# A minibinder against the helical face of a YkgJ protein

A lone tryptophan sits in the site we are looking at, a mostly helical surface that also carries leucines and a pair of arginines. It belongs to our target, a YkgJ family cysteine cluster protein from Sphingomonas rhizophila.

Here is the target: MARDGSDLCLNCGLCCRGVLHGHGVVRDDEVGRLRERGLDVFESNGRVSFGLPCPRLGADLACEVYADRPDACARYRCGMLDEYLDGVIDLEQSAARLAEVERLLANVRAVTDSAMTIAGVRQRWRRGLADYLSGDPATAAEEQAAFLHITALCRYLDRYILSPLEQSIMRDLDHSLEPTPDPS

And here is the starting minibinder, 68 residues long: MTLEEAKEKFDIEAVAWNPKIERLAILFFDEGDQPKLLYADEELTEEEAHNDEKAAEVVKAAKEKYLQ

In silico complex, binder last:
Amino acid sequence: MARDGSDLCLNCGLCCRGVLHGHGVVRDDEVGRLRERGLDVFESNGRVSFGLPCPRLGADLACEVYADRPDACARYRCGMLDEYLDGVIDLEQSAARLAEVERLLANVRAVTDSAMTIAGVRQRWRRGLADYLSGDPATAAEEQAAFLHITALCRYLDRYILSPLEQSIMRDLDHSLEPTPDPS
Amino acid sequence: MTLEEAKEKFDIEAVAWNPKIERLAILFFDEGDQPKLLYADEELTEEEAHNDEKAAEVVKAAKEKYLQ
Repeated sequence: MARDGSDLCLNCGLCCRGVLHGHGVVRDDEVGRLRERGLDVFESNGRVSFGLPCPRLGADLACEVYADRPDACARYRCGMLDEYLDGVIDLEQSAARLAEVERLLANVRAVTDSAMTIAGVRQRWRRGLADYLSGDPATAAEEQAAFLHITALCRYLDRYILSPLEQSIMRDLDHSLEPTPDPS
Repeated sequence: MTLEEAKEKFDIEAVAWNPKIERLAILFFDEGDQPKLLYADEELTEEEAHNDEKAAEVVKAAKEKYLQ
């Protein structure tokens, strides 16, 4: 039986909440339409992007503009979605992964500035352990706890949510949400 | 052995020097896949901490002590 990605993604919200990426790509011919739909469209480094967390994610974790999504959102597949579509996991297993991500996010939120996006927290983490160890002894325990929680979140996302390609790219560079290439 | 070789051999994810306490720290994942941060016992100067051979020796000793 063919599976539909909407079975999973309309109850997930990780991409839309900016947990995996801090922004997504926008084609030039989408700019006007996406602004009309209320997305945060901006230009940086010669590229047009939309910001994450997305303002059009509903409180029920369903996209309010699903039928009219950016091309990037419509064609992006994370590793978990690929596993679902391939029959490697079912919806119950995907829900269990999402529950674990929520627990890990709560731990990170408890030890990080609420003004920082999760993408920003993860980007700092990718710069390495040394960024956390040069601090004042008076804050060392707090910094260590934050680093360990962030590490646990990032490792879980790499292992259970992101694709192998994304894991490689995101270790070296901040990577935007963009259409996933079809398998060859 | 280089530091990178020691990291691979002893399953160490990252190594960094903490100048405030003059010790190398290692990050690794335990059998339950939980991250752990461990400081080596030996105090090092900045020069020693950036010496590949010395750092490899120190992180090896720290991980071996943890596994005992």

Every structure and outcome here is computed rather than measured, with a model's score standing in for binding. Each mutant is made from the running best and compared with it. Residues numbered 100 and above are always the target's.

## The binder's sheet

At the start, the binder's Leu27 rests on Thr151, Phe29 on Arg155, Pro35 on Ala152 and Leu37 on Leu148.

Our first mutant, P19A/L27Q/F29N, gives a predicted loss. The model cannot place it reliably. Pro19 has no steady contact to lose, but Leu27 and Phe29 do, and polar amides probably replace their greasy surfaces poorly.

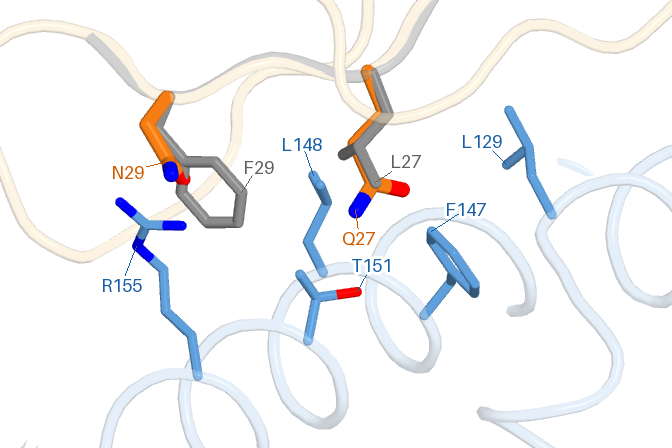
L27Q/F29N overlaid on the earlier pose near Thr151 and Arg155, with old side chains gray, new ones orange and target residues blue. Here and below, any dashes link polar atoms that lie close in one sampled model; the text goes by what most predictions agree on, which may be fewer bonds.

E13Q/A16L/A25K is inferior by the score, and its placement is uncertain. None of these first- and second-strand positions holds a steady contact beforehand, though enlarging two alanines may crowd the sheet.

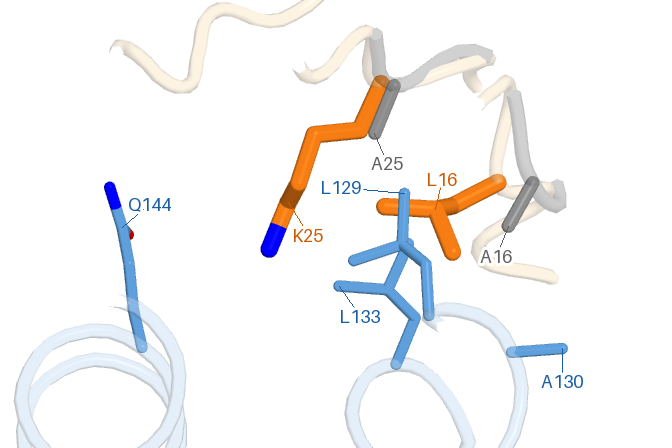
A16L/A25K overlaid on the earlier pose near Leu129 and Leu133.

With K36H/Y39I/E43K we get a predicted loss and no dependable pose. These third-strand and loop residues have no steady partners, so contacts leave the result unexplained.

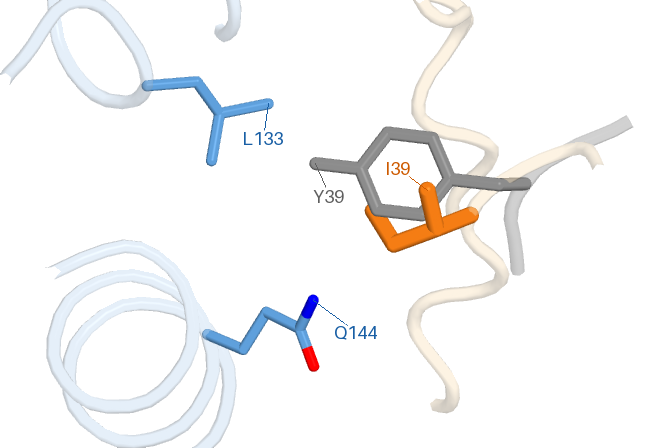
Y39I beside Leu133 and Gln144.

A14E/A16F/L27S scores as inferior, with no settled placement. Serine is probably too short to cover Thr151 as leucine does, while the first strand takes on charge and bulk.

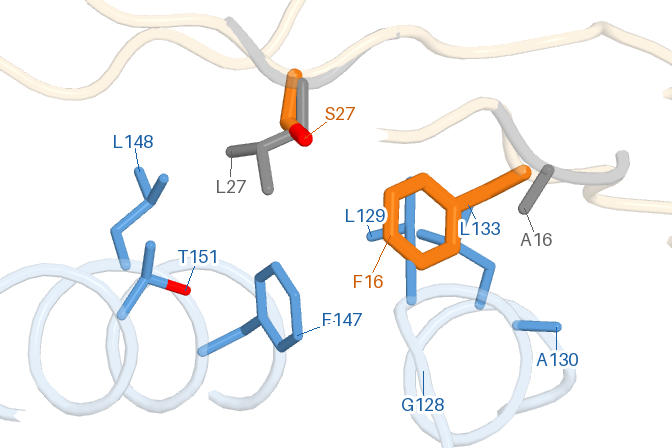
A16F/L27S overlaid on the earlier pose near Leu133 and Thr151.

## The outer strands

E13I/D33E/Y39F brings a predicted gain and becomes the running best. The pose shifts. Ile13 lies against Trp125 and Phe39 against Pro137, where neither predecessor had a steady partner, while Glu33 gives up the aspartate's faint touch on Arg155 and Arg159. Elsewhere, the binder's Asp11 gains a salt bridge to Arg155, and Asn18 meets Ser134 and hydrogen-bonds to the Gly135 backbone. Trading a charge for a hydrophobe beside tryptophan makes sense, but the three changes share the credit.

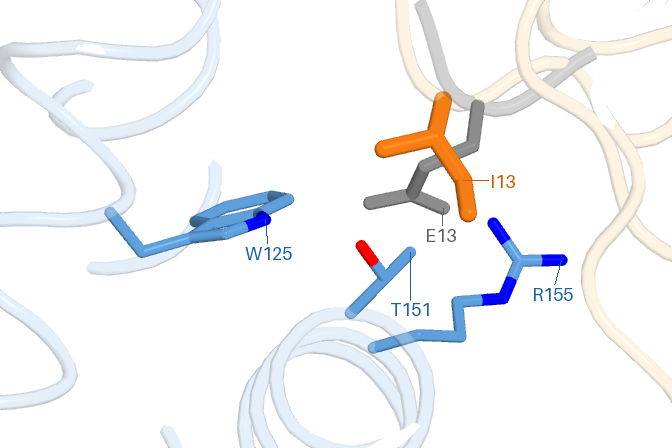
E13I near Trp125, Thr151 and Arg155, with the old binder overlaid on the new pose.

For K36R/F39Y/E43P, the predicted loss is large. No trustworthy pose remains. Only Phe39 has a steady contact beforehand, with Pro137, though a proline at 43 could also constrain its loop.

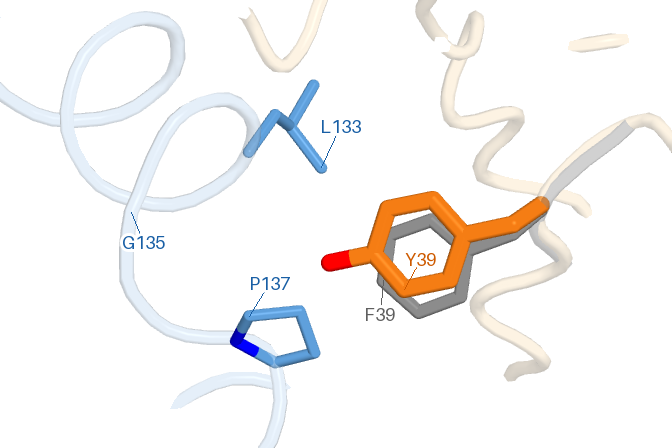
F39Y overlaid on the earlier pose near Pro137.

I12V/F39Y/K63V is far superior by the score and takes over as the running best. Tyr39 sits on Pro137 just as phenylalanine does, so tyrosine alone is unlikely to explain the previous loss. Positions 12, in a loop, and 63, in a helix, have no steady contact before or after. The binder's Lys20 even stops packing against Gly135 and Asp136, and Pro35 leaves Thr151. These contacts do not explain the gain.

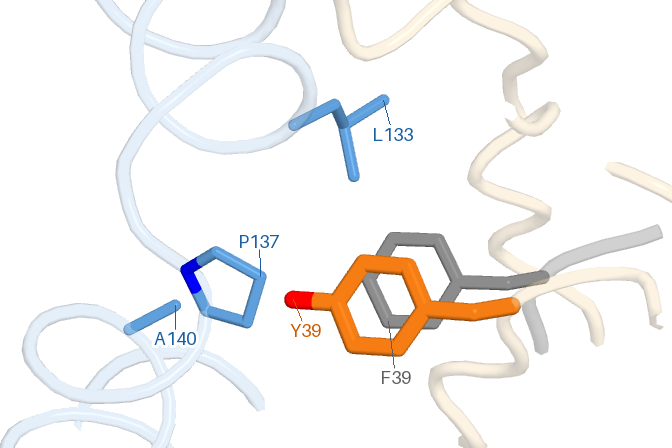
F39Y beside Leu133, Pro137 and Ala140.

## The hydrophobic patch and the arginines

I13A/A14F/L37V produces a large predicted loss, with no reliable placement. In the running best, Ile13 now touches Ile169, Ala14 meets Leu129 and Met170, and Leu37 reaches Tyr132 and Gln144. Shortening two side chains may leave gaps, while a ring at 14 may not fit.

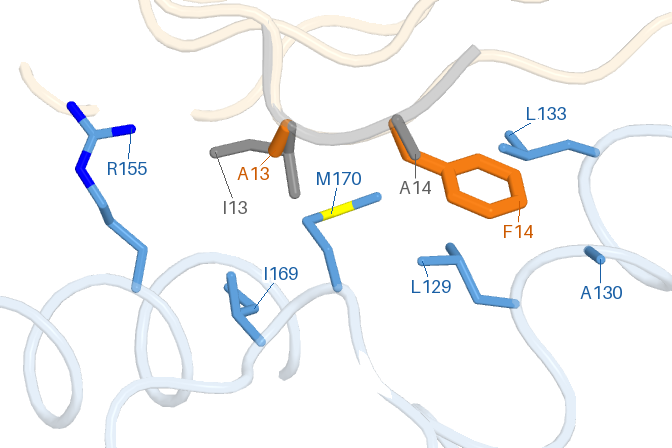
A14F/I13A overlaid on the earlier pose near Leu129, Ile169 and Met170.

By the score, I13Y/P19S/F29L is far inferior. Tyr13 trades Ile169 for Trp125, Thr151, Arg155 and a hydrogen bond to Asp158, and Pro35 regains Thr151. But Ser19 loses the proline's contact with Ser134, Leu29 keeps Arg155 while dropping Thr151 and Ala152, and Glu33 loses a salt bridge to Arg155 present in the running best. The new contacts apparently cannot pay for the old ones.

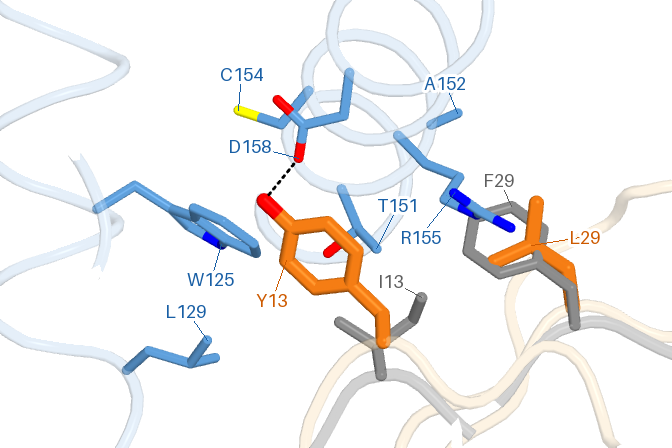
I13Y/F29L among Trp125, Thr151, Arg155 and Asp158.

D11G/I13L/K20R is a heavy predicted loss, and its pose is unresolved. Glycine removes the carboxylate that pairs with Arg155 and Arg159, a plausible cause. Leucine also reshapes the side chain facing Ile169, while Lys20 only grazes the target to begin with.

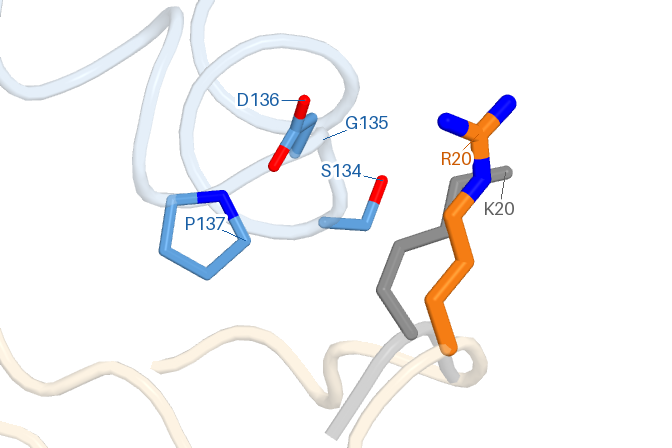
K20R overlaid on the earlier pose near Gly135, Asp136 and Pro137.

P19H/F29Y/E33Y comes out far inferior by the score, without a credible pose. Tyr33 cannot replace the glutamate's salt bridges to both arginines. Residues that pack against Ser134 and Thr151 become more polar too.

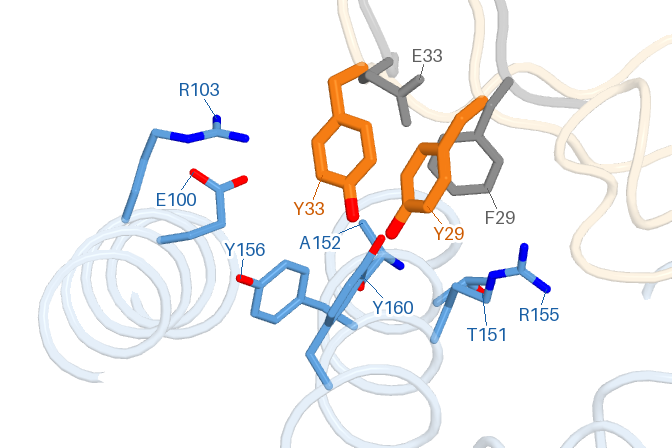
F29Y/E33Y near Thr151, Arg155 and Arg159.

## The middle of the sheet

A14K/L27F/K36R gives a large predicted loss, and the model cannot settle its position. Lysine puts a charge where alanine meets Leu129 and Met170, and phenylalanine may overfill leucine's place against Phe147 and Thr151. Lys36 has only a glancing contact with Leu148 at stake.

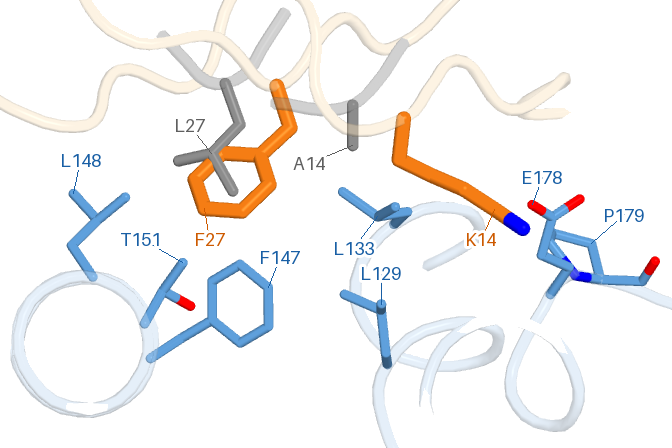
L27F/A14K near Leu129, Phe147 and Thr151.

The score rates I13Q/A14E/A25M far inferior. No firm pose emerges. Two nonpolar residues facing Ile169, Leu129 and Met170 turn polar, likely making them costly to bury, and methionine needs more room than Ala25 does against Leu133.

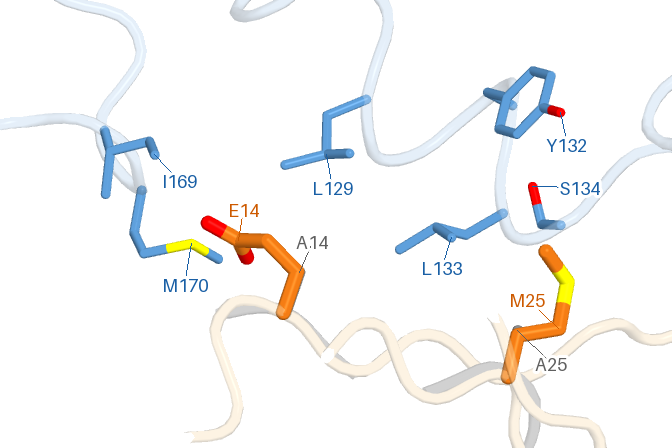
A14E/A25M overlaid on the earlier pose near Leu129, Leu133 and Met170.

From A25I/F29Q/E33W comes a steep predicted loss, with the placement in doubt. It adds bulk beside Leu133, removes the ring lying across Thr151, Ala152 and Arg155, and takes an acid from the arginines. Any of these could be responsible.

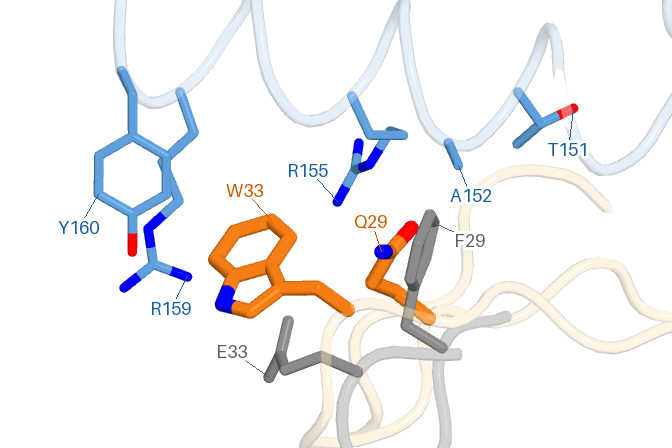
E33W/F29Q near Ala152, Arg155 and Arg159.

A14L/E33A/P35E is far inferior by the score and has no dependable pose. Alanine gives up the salt bridges at 33, and glutamate replaces a proline nestled against Leu148 and Ala152. Leucine keeps position 14 nonpolar, so any trouble there is probably size.

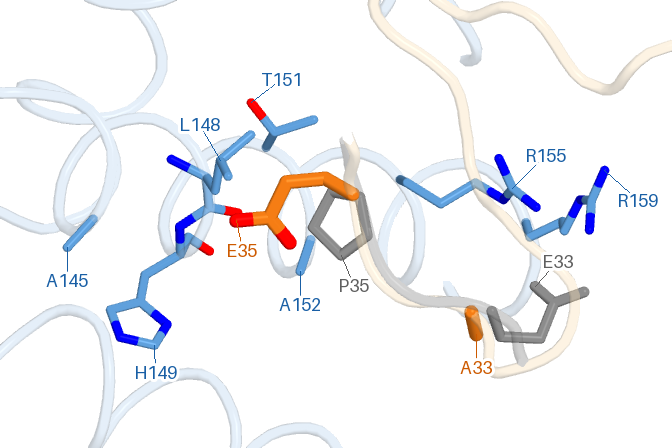
P35E/E33A overlaid on the earlier pose near Leu148, Ala152 and Arg155.

L27Y/K36V/Y39A means a large predicted loss, and the binder's position is unclear. A bigger, more polar ring replaces the leucine against Phe147 and Thr151, while the ring on Pro137 disappears. The faint touch of Lys36 on Leu148 likely matters less.

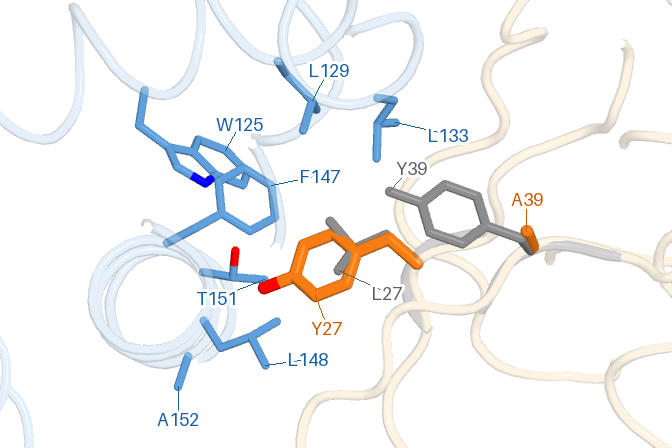
L27Y/Y39A overlaid on the earlier pose near Leu133, Phe147 and Thr151.

## The loops and the binder's helices

N18F/P19E/I21E scores as far inferior. The binder adopts a different pose. Asn18's hydrogen bonds to the Leu133 and Gly135 backbone, and its contact with Ser134, give way to Phe18 lying on Gln144, Ala145 and Leu148. Both glutamates lack steady partners, where Pro19 meets Ser134 and Ile21 meets Pro137 in the running best. This turn may help fix the binder's orientation.

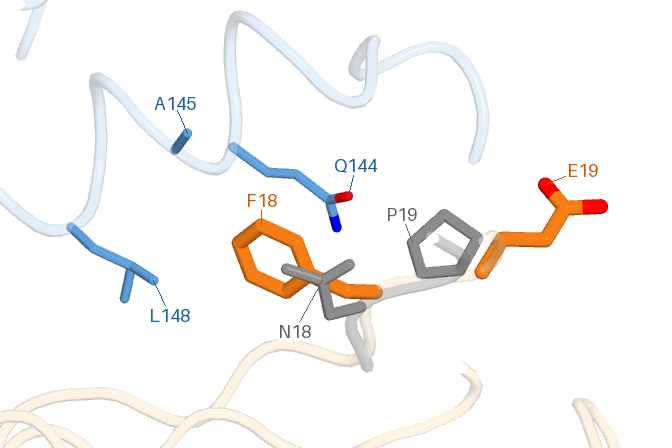
N18F/P19E near Gln144, Ala145 and Leu148, with the old binder overlaid on the new pose.

F10Y/E31A/A55V yields a large predicted loss. The pose differs, yet none of these helix and loop positions has a steady target contact before or after, so the contacts offer no explanation.

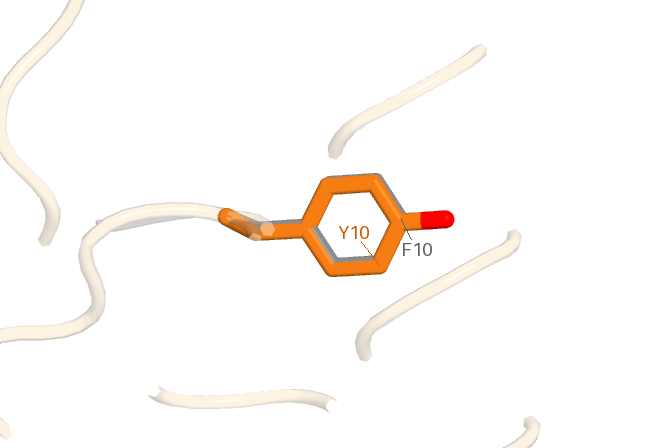
F10Y, with the old binder overlaid on the new pose and no target residue near enough to draw.

## What this target wants

The overall best is the I12V/F39Y/K63V mutant, far superior to the start by the score and with a confidently predicted interface. Since Tyr39 is restored, its net changes are I12V/E13I/D33E/K63V.

Here is its sequence: MTLEEAKEKFDVIAVAWNPKIERLAILFFDEGEQPKLLYADEELTEEEAHNDEKAAEVVKAAVEKYLQ

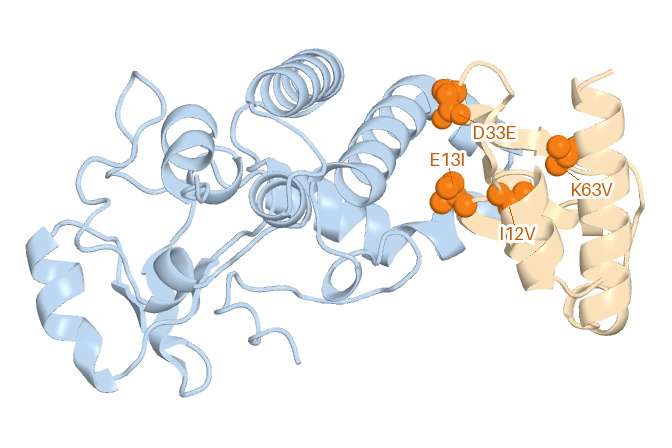
The final complex, target pale blue and binder pale orange, with side chains that differ from the start as orange spheres.

Every mutant combines changes, so the preferences at single positions are inferences. The predictions favor a largely nonpolar sheet on the binder. Small alanines at 14, 16 and 25 face Leu129, Met170 and Leu133. Around them, Ile13 meets Ile169, Leu27 meets Phe147 and Thr151, Phe29 spans Thr151, Ala152 and Arg155, Pro35 covers Leu148 and Ala152, and Leu37 reaches Tyr132 and Gln144.

They also favor acids at binder positions 11 and 33 to pair with Arg155 and Arg159, and an asparagine at 18 to hydrogen-bond with the target's backbone. Nearby, Pro19 rests on Ser134, while Ile21 and an aromatic ring at 39 meet Pro137.

What the predictions disfavor is enlarging the alanines, putting polar or charged groups on the nonpolar face, resizing Leu27 or Phe29, and removing either acid. Even positions that never touch the target deserve care, since changing them can alter the modelled pose.